Scientist: The target is the VHS domain of Hse1, a class E vacuolar protein-sorting protein from Schizosaccharomyces pombe.

Target sequence: ATDEKNTKEKWDVIMDACDQLSSTSGDVGRNSIKFLNKRLDTANANIQLLALTLTDAIVKNCKTSIVREISSRTFTDSLLKIASDSTTHNRVRSRIAVLVNEWAEIMKKDPNMSLMQDICEKIRKLDIVDL

Starting antibody Fv, numbered sequentially along each chain: VH: QVQLVQSGAEVKKPGASVKVSCKASGYTFTDSNIHWVRQAPGQGLEWVGWIILFADQTFYAQKFRGRVTMTRDTSISTAYMELSRLRSDDTAVYYCARVDPSRPADAFDYWGRGTLVTVSS VL: QAVLTQPPSVSGAPGQRVTISCTGSSSKIGKNLPVHWYQQLPGTAPKLLIYGNNKRPSGVPDRFSGSKSGTSASLAITGLQAEDEADYYCQSLDARLFSEVFGGGTQLTVL

A model of the two together, with the target as the first chain:
Amino acid sequence: ATDEKNTKEKWDVIMDACDQLSSTSGDVGRNSIKFLNKRLDTANANIQLLALTLTDAIVKNCKTSIVREISSRTFTDSLLKIASDSTTHNRVRSRIAVLVNEWAEIMKKDPNMSLMQDICEKIRKLDIVDL
Amino acid sequence: QVQLVQSGAEVKKPGASVKVSCKASGYTFTDSNIHWVRQAPGQGLEWVGWIILFADQTFYAQKFRGRVTMTRDTSISTAYMELSRLRSDDTAVYYCARVDPSRPADAFDYWGRGTLVTVSS
Amino acid sequence: QAVLTQPPSVSGAPGQRVTISCTGSSSKIGKNLPVHWYQQLPGTAPKLLIYGNNKRPSGVPDRFSGSKSGTSASLAITGLQAEDEADYYCQSLDARLFSEVFGGGTQLTVL
């Protein structure tokens, strides 16, 4: 009644959010990702960590059409800029480095998502974490 | 002025659960994060997990995943850690500690005094 | 997972200098991941002593200093005093697990 029930309820909430993003009009879905991008660009470590956590849930659980917005030039440029900025909180920089490495692997077979590979290589050269 | 006040000592039997509280004062509660760290008698510090307070988002050490739940009540500026299916090797002092995410202060800058949890048959 | 190794104990006489090392396992701690240090006096909660490798919070005397070179960090205490007798812990982030890691702790004895 504890861990398995809580895990199932959390999964249900994630899947509901992904279904709402996927089943709404394309404009609403793109605007939701633009809002997420704006939260990521806010220089506040807690907001950035939450944005990264939600982004990770989207990449791993949502349909390709929404996931492609995460691989957009605007979003990927934000990830690279934040990771490259020495004033960014270290927990945020390290989280980006690890997550972008995971996302690039997930996205590598889709040629419409190649920008994630590009920033993954640039971020790896920053040597923030040992992957 | 920053204070983290923890609940009192607990004695539990194996298999039970314990819920420790950590009440914050002297700052805006949801602008920070709370970590939980434990220390078994005569042993070092062991990180349990943390919570981003304004969004109720948690991260747990793998060792405790499935047995620990971290929550908060923002109306009373209080964080909680609940540990279930207690074993005797869960006997420890449990600390809450604050991280102020403003740069560059990402360390545990204020600590509660600790809550001793004793698990004995 | 990353391990931070500290010597179990160090000792020194009053007025002397001691250092306490903190070394990541065979893998790196990470070039941009800061190391923090905590002092734990007997029977008390830990207290932040050094953050961001080498910065002192307000109220910490300048005889406490930290440094980091590559994946190894060091805490130095000069002008050793009896009240410095405590346990000292280093701490950093294991980025792959997104988990905080403490060193095993070093017991400082003042002779």
């Amino acid at each position: 009644a504890t861990d398995e029930k809580n895990t199932k309820e959390k999964w249900d909430v994630i899947m509901d959010a992904c279904d709402q993003l996927s089943s709404t009009s394309g404009d609403v879905g793109r605007n939701s990702i633009k809002f997420l991008n704006k939260r990521l660009d806010t220089a506040n470590a807690n907001i950035q960590l939450l944005a990264l956590t939600l982004t990770d849930a989207i990449v791993k659980n949502c349909k390709t059409s929404i996931v492609r917005e995460i691989s957009s030039r605007t979003f990927t440029d934000s990830l690279l800029k934040i990771a490259s900025d020495s004033t960014t909180h270290n927990r945020v920089r390290s989280r980006i480095a690890v997550l972008v490495n995971e996302w690039a692997e997930i996205m590598k077979k889709d040629p419409n998502m190649s920008l994630m590979q590009d920033i993954c290589e640039k971020i790896r050269k920053l040597d923030i974490v040992d992957l | 002025q920053v204070q983290l006040v923890q609940s009192g000592a607990e004695v539990k039997k194996p298999g039970a659960s314990v819920k420790v509280s950590c009440k914050a004062s002297g700052y805006t509660f949801t602008d920070s994060n709370i970590h939980w760290v434990r220390q078994a008698p005569g042993q070092g510090l062991e990180w349990v997990g943390w919570i981003i307070l304004f969004a109720d988002q948690t991260f747990y050490a793998q060792k405790f995943r499935g047995r620990v739940t971290m929550t908060r009540d923002t109306s009373i500026s209080t964080a909680y850690m609940e540990l279930s299916r207690l074993r005797s090797d869960d006997t420890a002092v449990y600390y809450c500690a604050r991280v102020d995410p403003s740069r560059p202060a990402d360390a545990f800058d204020y600590w509660g005094r600790g809550t001793l949890v004793t698990v004995s048959s | 997972q990353a391990v931070l190794t500290q010597p179990p104990s160090v000792s020194g006489a009053p007025g002397q200098r001691v250092t306490i090392s903190c070394t990541g396992s065979s893998s790196k701690i990470g070039k941009n991941l800061p190391v923090h240090w905590y002092q734990q006096l007997p029977g008390t909660a830990p207290k932040l002593l050094i953050y961001g490798n080498n910065k002192r919070p307000s109220g910490v005397p300048d005889r406490f200093s930290g440094s980091k070179s590559g994946t190894s960090a060091s805490l130095a205490i000069t002008g050793l005093q009896a009240e410095d007798e405590a346990d000292y812990y280093c701490q950093s982030l294991d980025a792959r697990l997104f988990s905080e890691v403490f060193g095993g702790g070093t017991q400082l004895t003042v002779l």

Colleague: All structures and effects on binding are computed, with nothing measured in an assay.

Scientist: What does heavy-chain Q57Y+A105T do? Gln57 in CDR-H2 rests against target Leu50, while Ala105 in CDR-H3 has no lasting contact.

Colleague: Computed binding goes up, and this mutant becomes the parent. Tyr57 reaches both Leu50 and Thr53 on the target, while Thr105 finds no steady partner. The broader ring may cover that surface better, but the two edits cannot be judged separately.

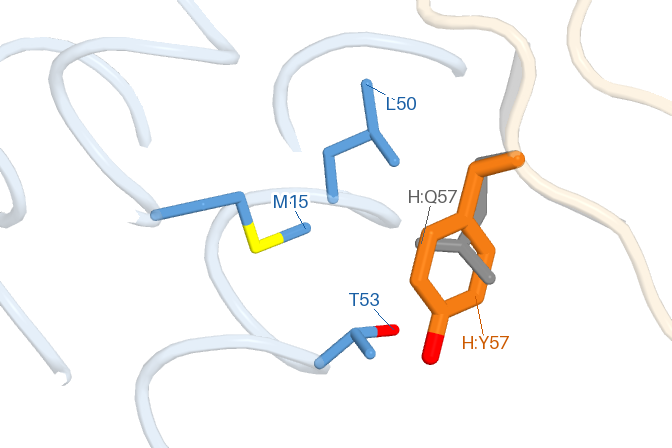
Heavy-chain Q57Y is shown with target Met15, Leu50 and Thr53, with the old side chain gray, the new one orange and the target residues blue. In every panel, a dashed line is a polar contact in that particular model; only those that persist from model to model count as bonds in the text.

Scientist: And light-chain K31H? That CDR-L1 lysine only grazes target Asp127.

Colleague: It is predicted to be neutral, so the parent stays. His31 hydrogen-bonds to target Asp127 and lies against Asp130, perhaps just making up for the loss of positive charge near these acids.

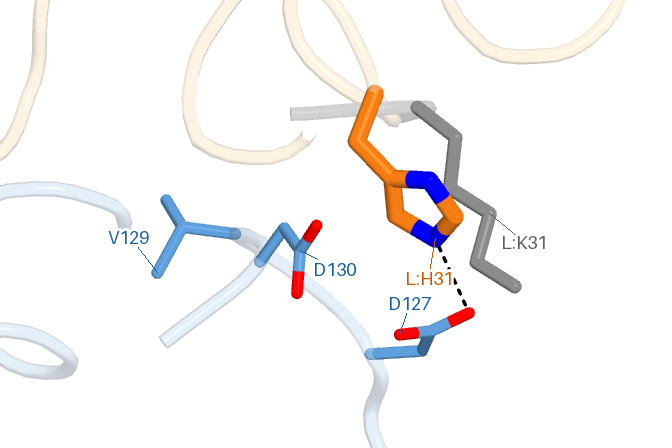
Light-chain K31H is shown with target Asp127, Val129 and Asp130.

Scientist: Light-chain Phe98 in CDR-L3 leans on target Leu49 and Arg95. What happens with F98D?

Colleague: The edit is predicted to be beneficial and is kept. Asp98 forms a salt bridge and a backbone hydrogen bond with target Arg91, suggesting that this basic patch prefers a carboxylate to a hydrophobic ring. The backbones of heavy-chain Pro104 and Thr105 also gain hydrogen bonds to target Asn90 and His89, respectively.

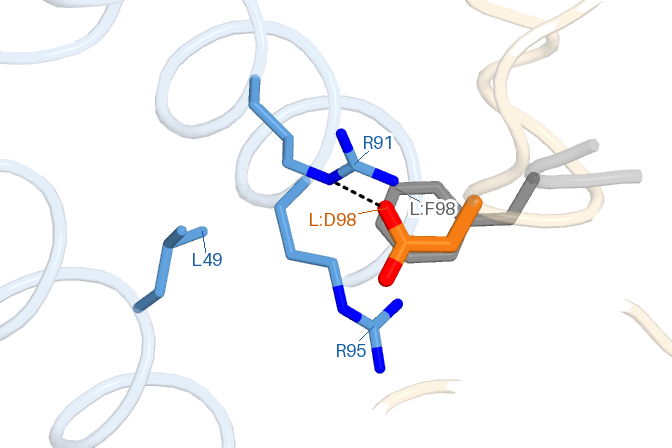
Light-chain F98D is shown with target Leu49, Arg91 and Arg95.

Scientist: How about heavy-chain N33E + light-chain A95S? Asn33 in CDR-H1 hydrogen-bonds to target Asn46, and Ala95 in CDR-L3 touches target Val129.

Colleague: Computed binding goes down sharply, and the pair is dropped. The mutant cannot be placed reliably on the target, so its contacts are unknown. A longer, charged glutamate might disrupt the bond to target Asn46, though neither edit is isolated.

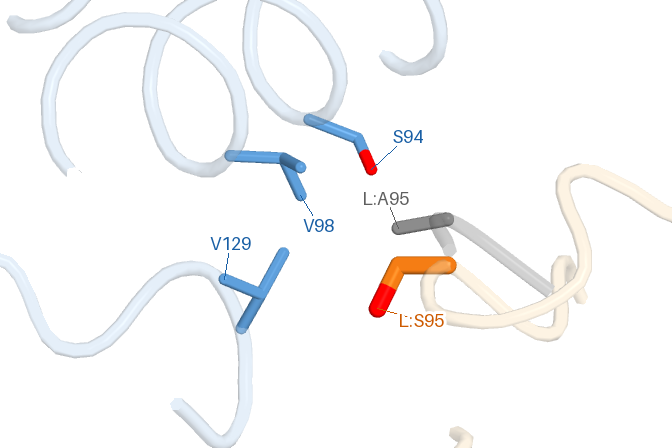
Light-chain A95S is shown with target Ser94, Val98 and Val129.

Scientist: What of heavy-chain P104K + light-chain K28N? Pro104 in CDR-H3 shares a backbone hydrogen bond with target Asn90, while Lys28 in CDR-L1 has no stable partner.

Colleague: Together they are predicted to be strongly deleterious, and the parent stands. No trustworthy pose emerges. Proline may hold its loop in shape, but the light-chain edit could also be responsible.

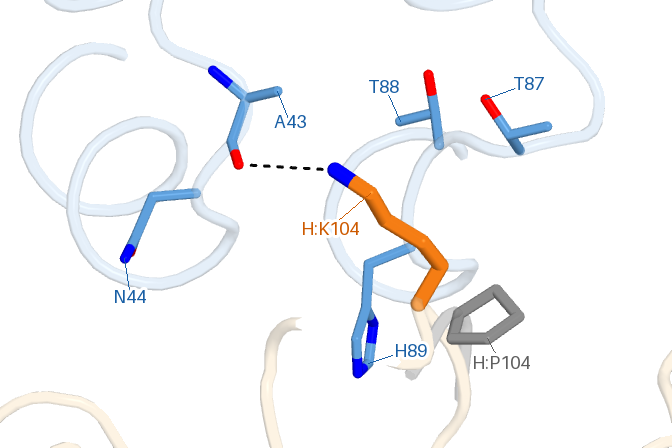
Heavy-chain P104K is shown with target Ala43, Asn44, Thr87, Thr88 and His89.

Scientist: And heavy-chain T105G + light-chain K28N? In the parent, Thr105 hydrogen-bonds to target Asn90 and, through its backbone, to His89.

Colleague: Again computed binding goes down steeply, with no dependable pose, and neither edit is kept. Glycine removes a hydroxyl and may loosen CDR-H3. However, this mutant shares K28N with the previous one, so the cause remains open.

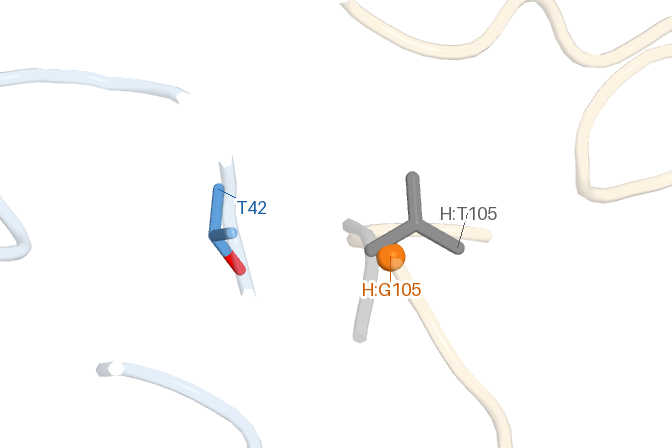
Heavy-chain T105G is shown with target Thr42.

Scientist: What about heavy-chain D56G + light-chain P34N? Asp56 in CDR-H2 makes no persistent contact, and Pro34 in CDR-L1 sits against target Asn90.

Colleague: Computed binding goes up slightly, giving a new parent. Asn34 hydrogen-bonds to the backbone of target Ser86 and uses its own backbone to bond to Asn90, while Gly56 brushes target Thr7. The pose shifts: heavy-chain Pro101 meets target Asn44 and Ala45, and CDR-H2 gives up contacts with target Leu50 and Thr53. That trade may explain why the gain is small.

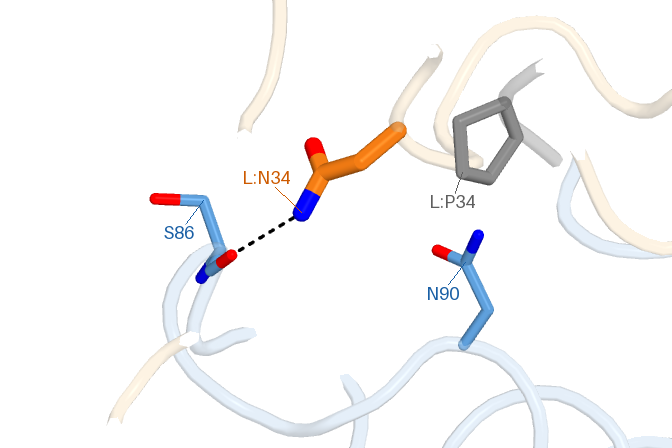
Light-chain P34N is shown with target Ser86 and Asn90.

Scientist: How does light-chain K31R+N32R fare? Lys31 now has a salt bridge and a backbone bond with target Asp127, and its neighbor Asn32 hydrogen-bonds to target Arg93 and Leu126.

Colleague: Computed binding holds level, so the parent remains. Arg31 reproduces the lysine's contacts. Arg32 keeps the backbone bond to target Arg93 but exchanges the bond to Leu126 for packing against Leu126 and Asp127, apparently an even trade.

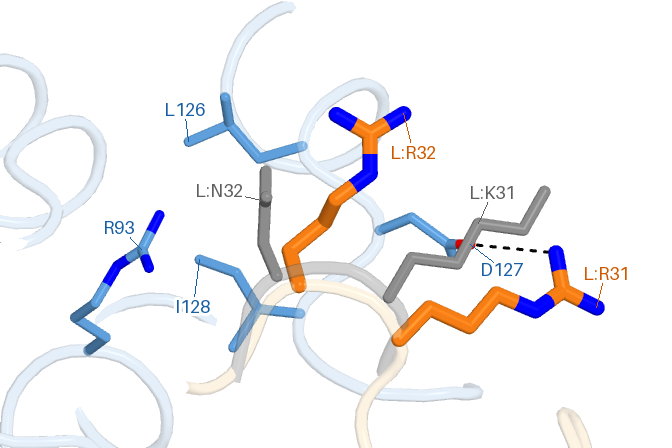
Light-chain K31R+N32R is shown with target Arg93, Leu126, Asp127 and Ile128.

Scientist: And heavy-chain P104T + light-chain D98Y? Pro104 now touches target Thr87, and Asp98 pairs with target Arg91 and Arg95.

Colleague: This mutant is predicted to be neutral and is set aside. Thr104 still touches target Thr87. Tyr98 loses the salt bridges but lies against target Arg91 and hydrogen-bonds to its backbone. Together with new heavy-chain packing, that may compensate, so neither original side chain looks indispensable here.

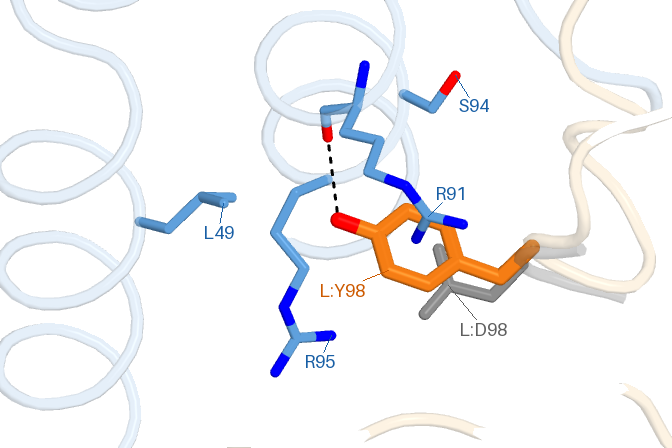
Light-chain D98Y is shown with target Leu49, Arg91, Ser94 and Arg95.

Scientist: What follows from heavy-chain W50Q + light-chain S27L? Trp50 in CDR-H2 presses against target Leu49 and Arg91, while Ser27 in CDR-L1 skims target Asp130.

Colleague: The pair is predicted to be deleterious and is discarded. Gln50 scarcely reaches target Arg91, Leu27 still only skims Asp130, and light-chain Asp98 loses its bridge to target Arg95. Losing the broad indole surface is a plausible cause, though both edits could contribute.

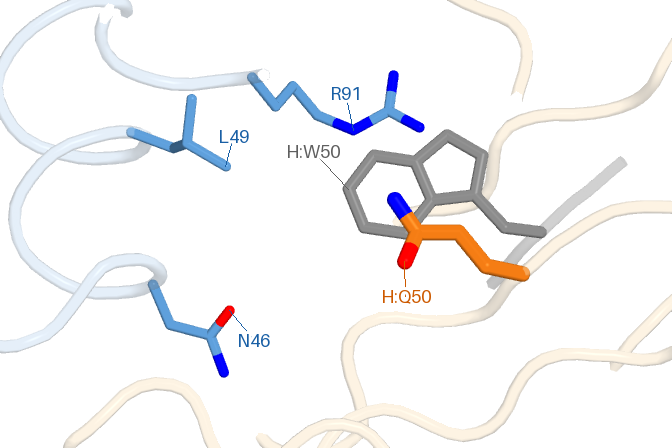
Heavy-chain W50Q is shown with target Asn46, Leu49 and Arg91.

Scientist: What about light-chain L93N+A95Y in CDR-L3? Leu93 contacts target Asn90 and Arg91, and Ala95 contacts target Val129.

Colleague: Computed binding goes down slightly, leaving the parent in place. Tyr95 covers target Ser94 and Val129 and hydrogen-bonds to the backbone of Asp130. Asn93 keeps target Asn90 but lets go of Arg91, a loss that may outweigh the tyrosine's added contacts.

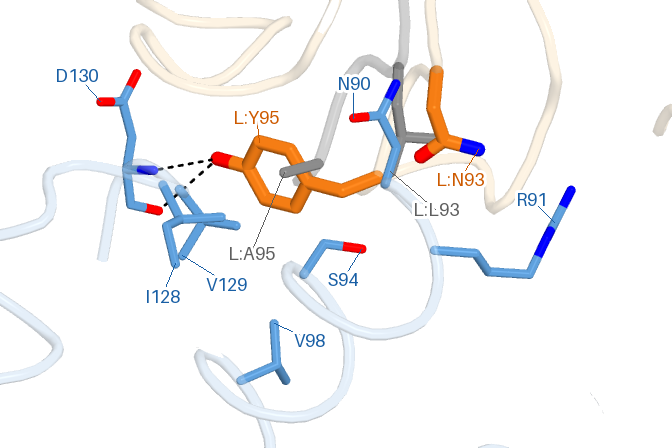
Light-chain L93N+A95Y is shown with target Asn90, Arg91, Ser94, Val129 and Asp130.

Scientist: And light-chain K31R+A95S, where the old residues meet target Asp127 and Val129, respectively?

Colleague: Computed binding is essentially unchanged, and neither edit is adopted. Arg31 retains the salt bridge to target Asp127 without the backbone bond, and Ser95 still touches target Val129. Both substitutions are conservative. Serine's tolerance here suggests that heavy-chain N33E drove the earlier fall.

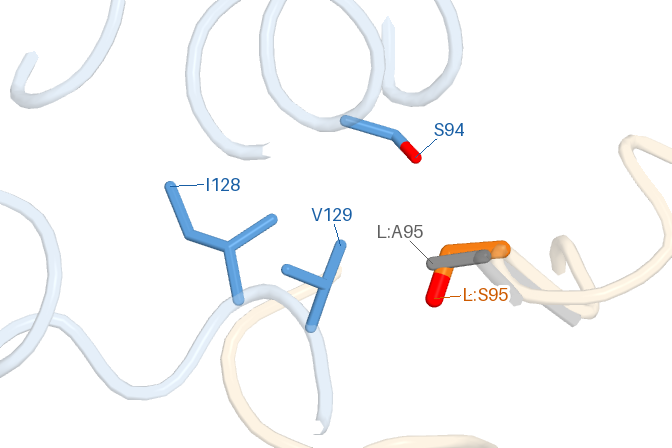
Light-chain A95S is shown with target Ser94, Ile128 and Val129.

Scientist: What does light-chain A95Y do alone, replacing that alanine beside target Val129?

Colleague: Computed binding goes up, and the mutant becomes the parent. Tyr95 again spans target Ser94 and Val129 and bonds to the Asp130 backbone, while light-chain Leu33 gains contact with target Ser94. The ring and hydroxyl probably reach partners that alanine cannot. This also implicates L93N in the earlier pair's decline.

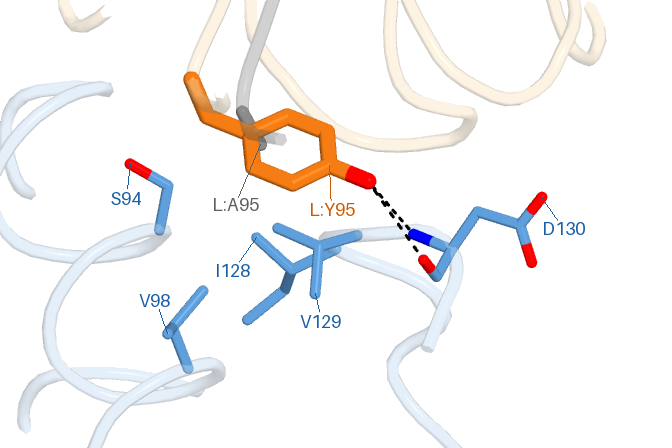
Light-chain A95Y is shown with target Ser94, Val98, Ile128, Val129 and Asp130.

Scientist: How about light-chain S27K+Y95L? Ser27 rests on target Asp130, and Tyr95 engages target Ser94, Val129 and Asp130.

Colleague: It is predicted to be strongly deleterious, so the parent is retained. Leu95 holds only target Val129, and Lys27 hardly meets Asp130. Light-chain Leu33 also loses target Ser94, and light-chain Asp98 loses its bridge to Arg95. Removing the tyrosine probably matters, but the lysine's share is unknown.

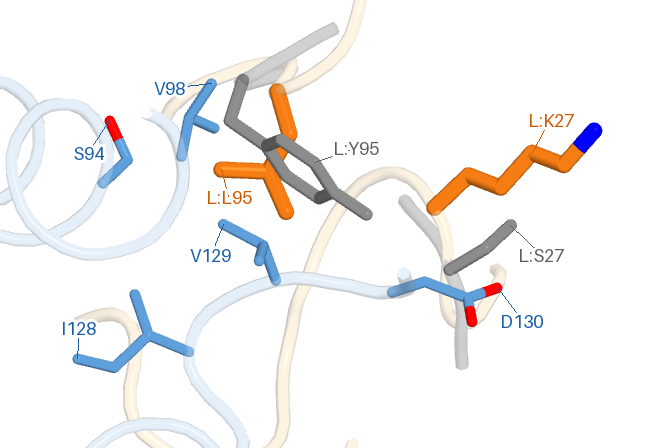
Light-chain S27K+Y95L is shown with target Ser94, Val98, Ile128, Val129 and Asp130.

Scientist: And light-chain K31Y+S99W? Lys31 lies against target Asp127, while Ser99 in CDR-L3 just brushes target Arg91.

Colleague: The pair is predicted to be neutral and is not carried forward. Tyr31 touches target Asp127 and shares a backbone bond with it, while Trp99 remains marginal to target Arg91. Neither position seems to reward extra bulk.

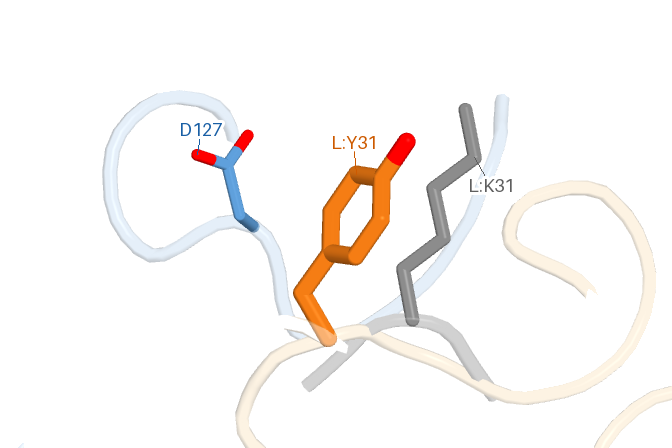
Light-chain K31Y is shown with target Asp127.

Scientist: Which design comes out best overall?

Colleague: The one with heavy-chain D56G+Q57Y+A105T and light-chain P34N+A95Y+F98D. Its computed binding is far above that of the start, and its interface is confidently predicted.

Final sequence: VH: QVQLVQSGAEVKKPGASVKVSCKASGYTFTDSNIHWVRQAPGQGLEWVGWIILFAGYTFYAQKFRGRVTMTRDTSISTAYMELSRLRSDDTAVYYCARVDPSRPTDAFDYWGRGTLVTVSS VL: QAVLTQPPSVSGAPGQRVTISCTGSSSKIGKNLNVHWYQQLPGTAPKLLIYGNNKRPSGVPDRFSGSKSGTSASLAITGLQAEDEADYYCQSLDYRLDSEVFGGGTQLTVL

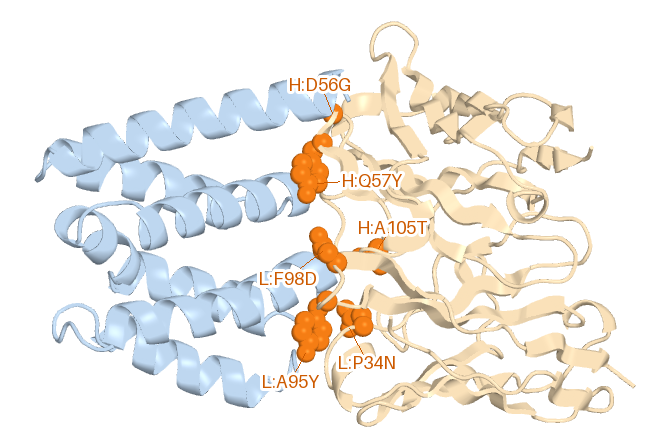
The final complex is shown with the target pale blue, the binder pale orange and the side chains that differ from the start as orange spheres.

Scientist: So what does this target want from a binder?

Colleague: The predictions favor surrounding target Arg91 with acids and large hydrophobic side chains. Light-chain Asp98 and Glu100 supply salt bridges, with Asp98 also reaching target Arg95, while light-chain Leu93 and heavy-chain Trp50 supply packing. They also favor tyrosine at light-chain position 95, facing target Ser94, Val129 and the Asp130 backbone.

Hydrogen bonds support the rest of the modelled interface. Heavy-chain Asn33 meets target Asn46, while CDR-H3 and light-chain Asn34 hold the target stretch from Ser86 to Asn90, largely through backbone atoms. Light-chain position 31 accepts several side chains without a predicted gain.

The predictions argue against asparagine at light-chain position 93. Less certainly, because the edits come in pairs, they disfavor replacing heavy-chain Trp50 or light-chain Tyr95 with smaller residues, as well as heavy-chain N33E, P104K and T105G and light-chain K28N.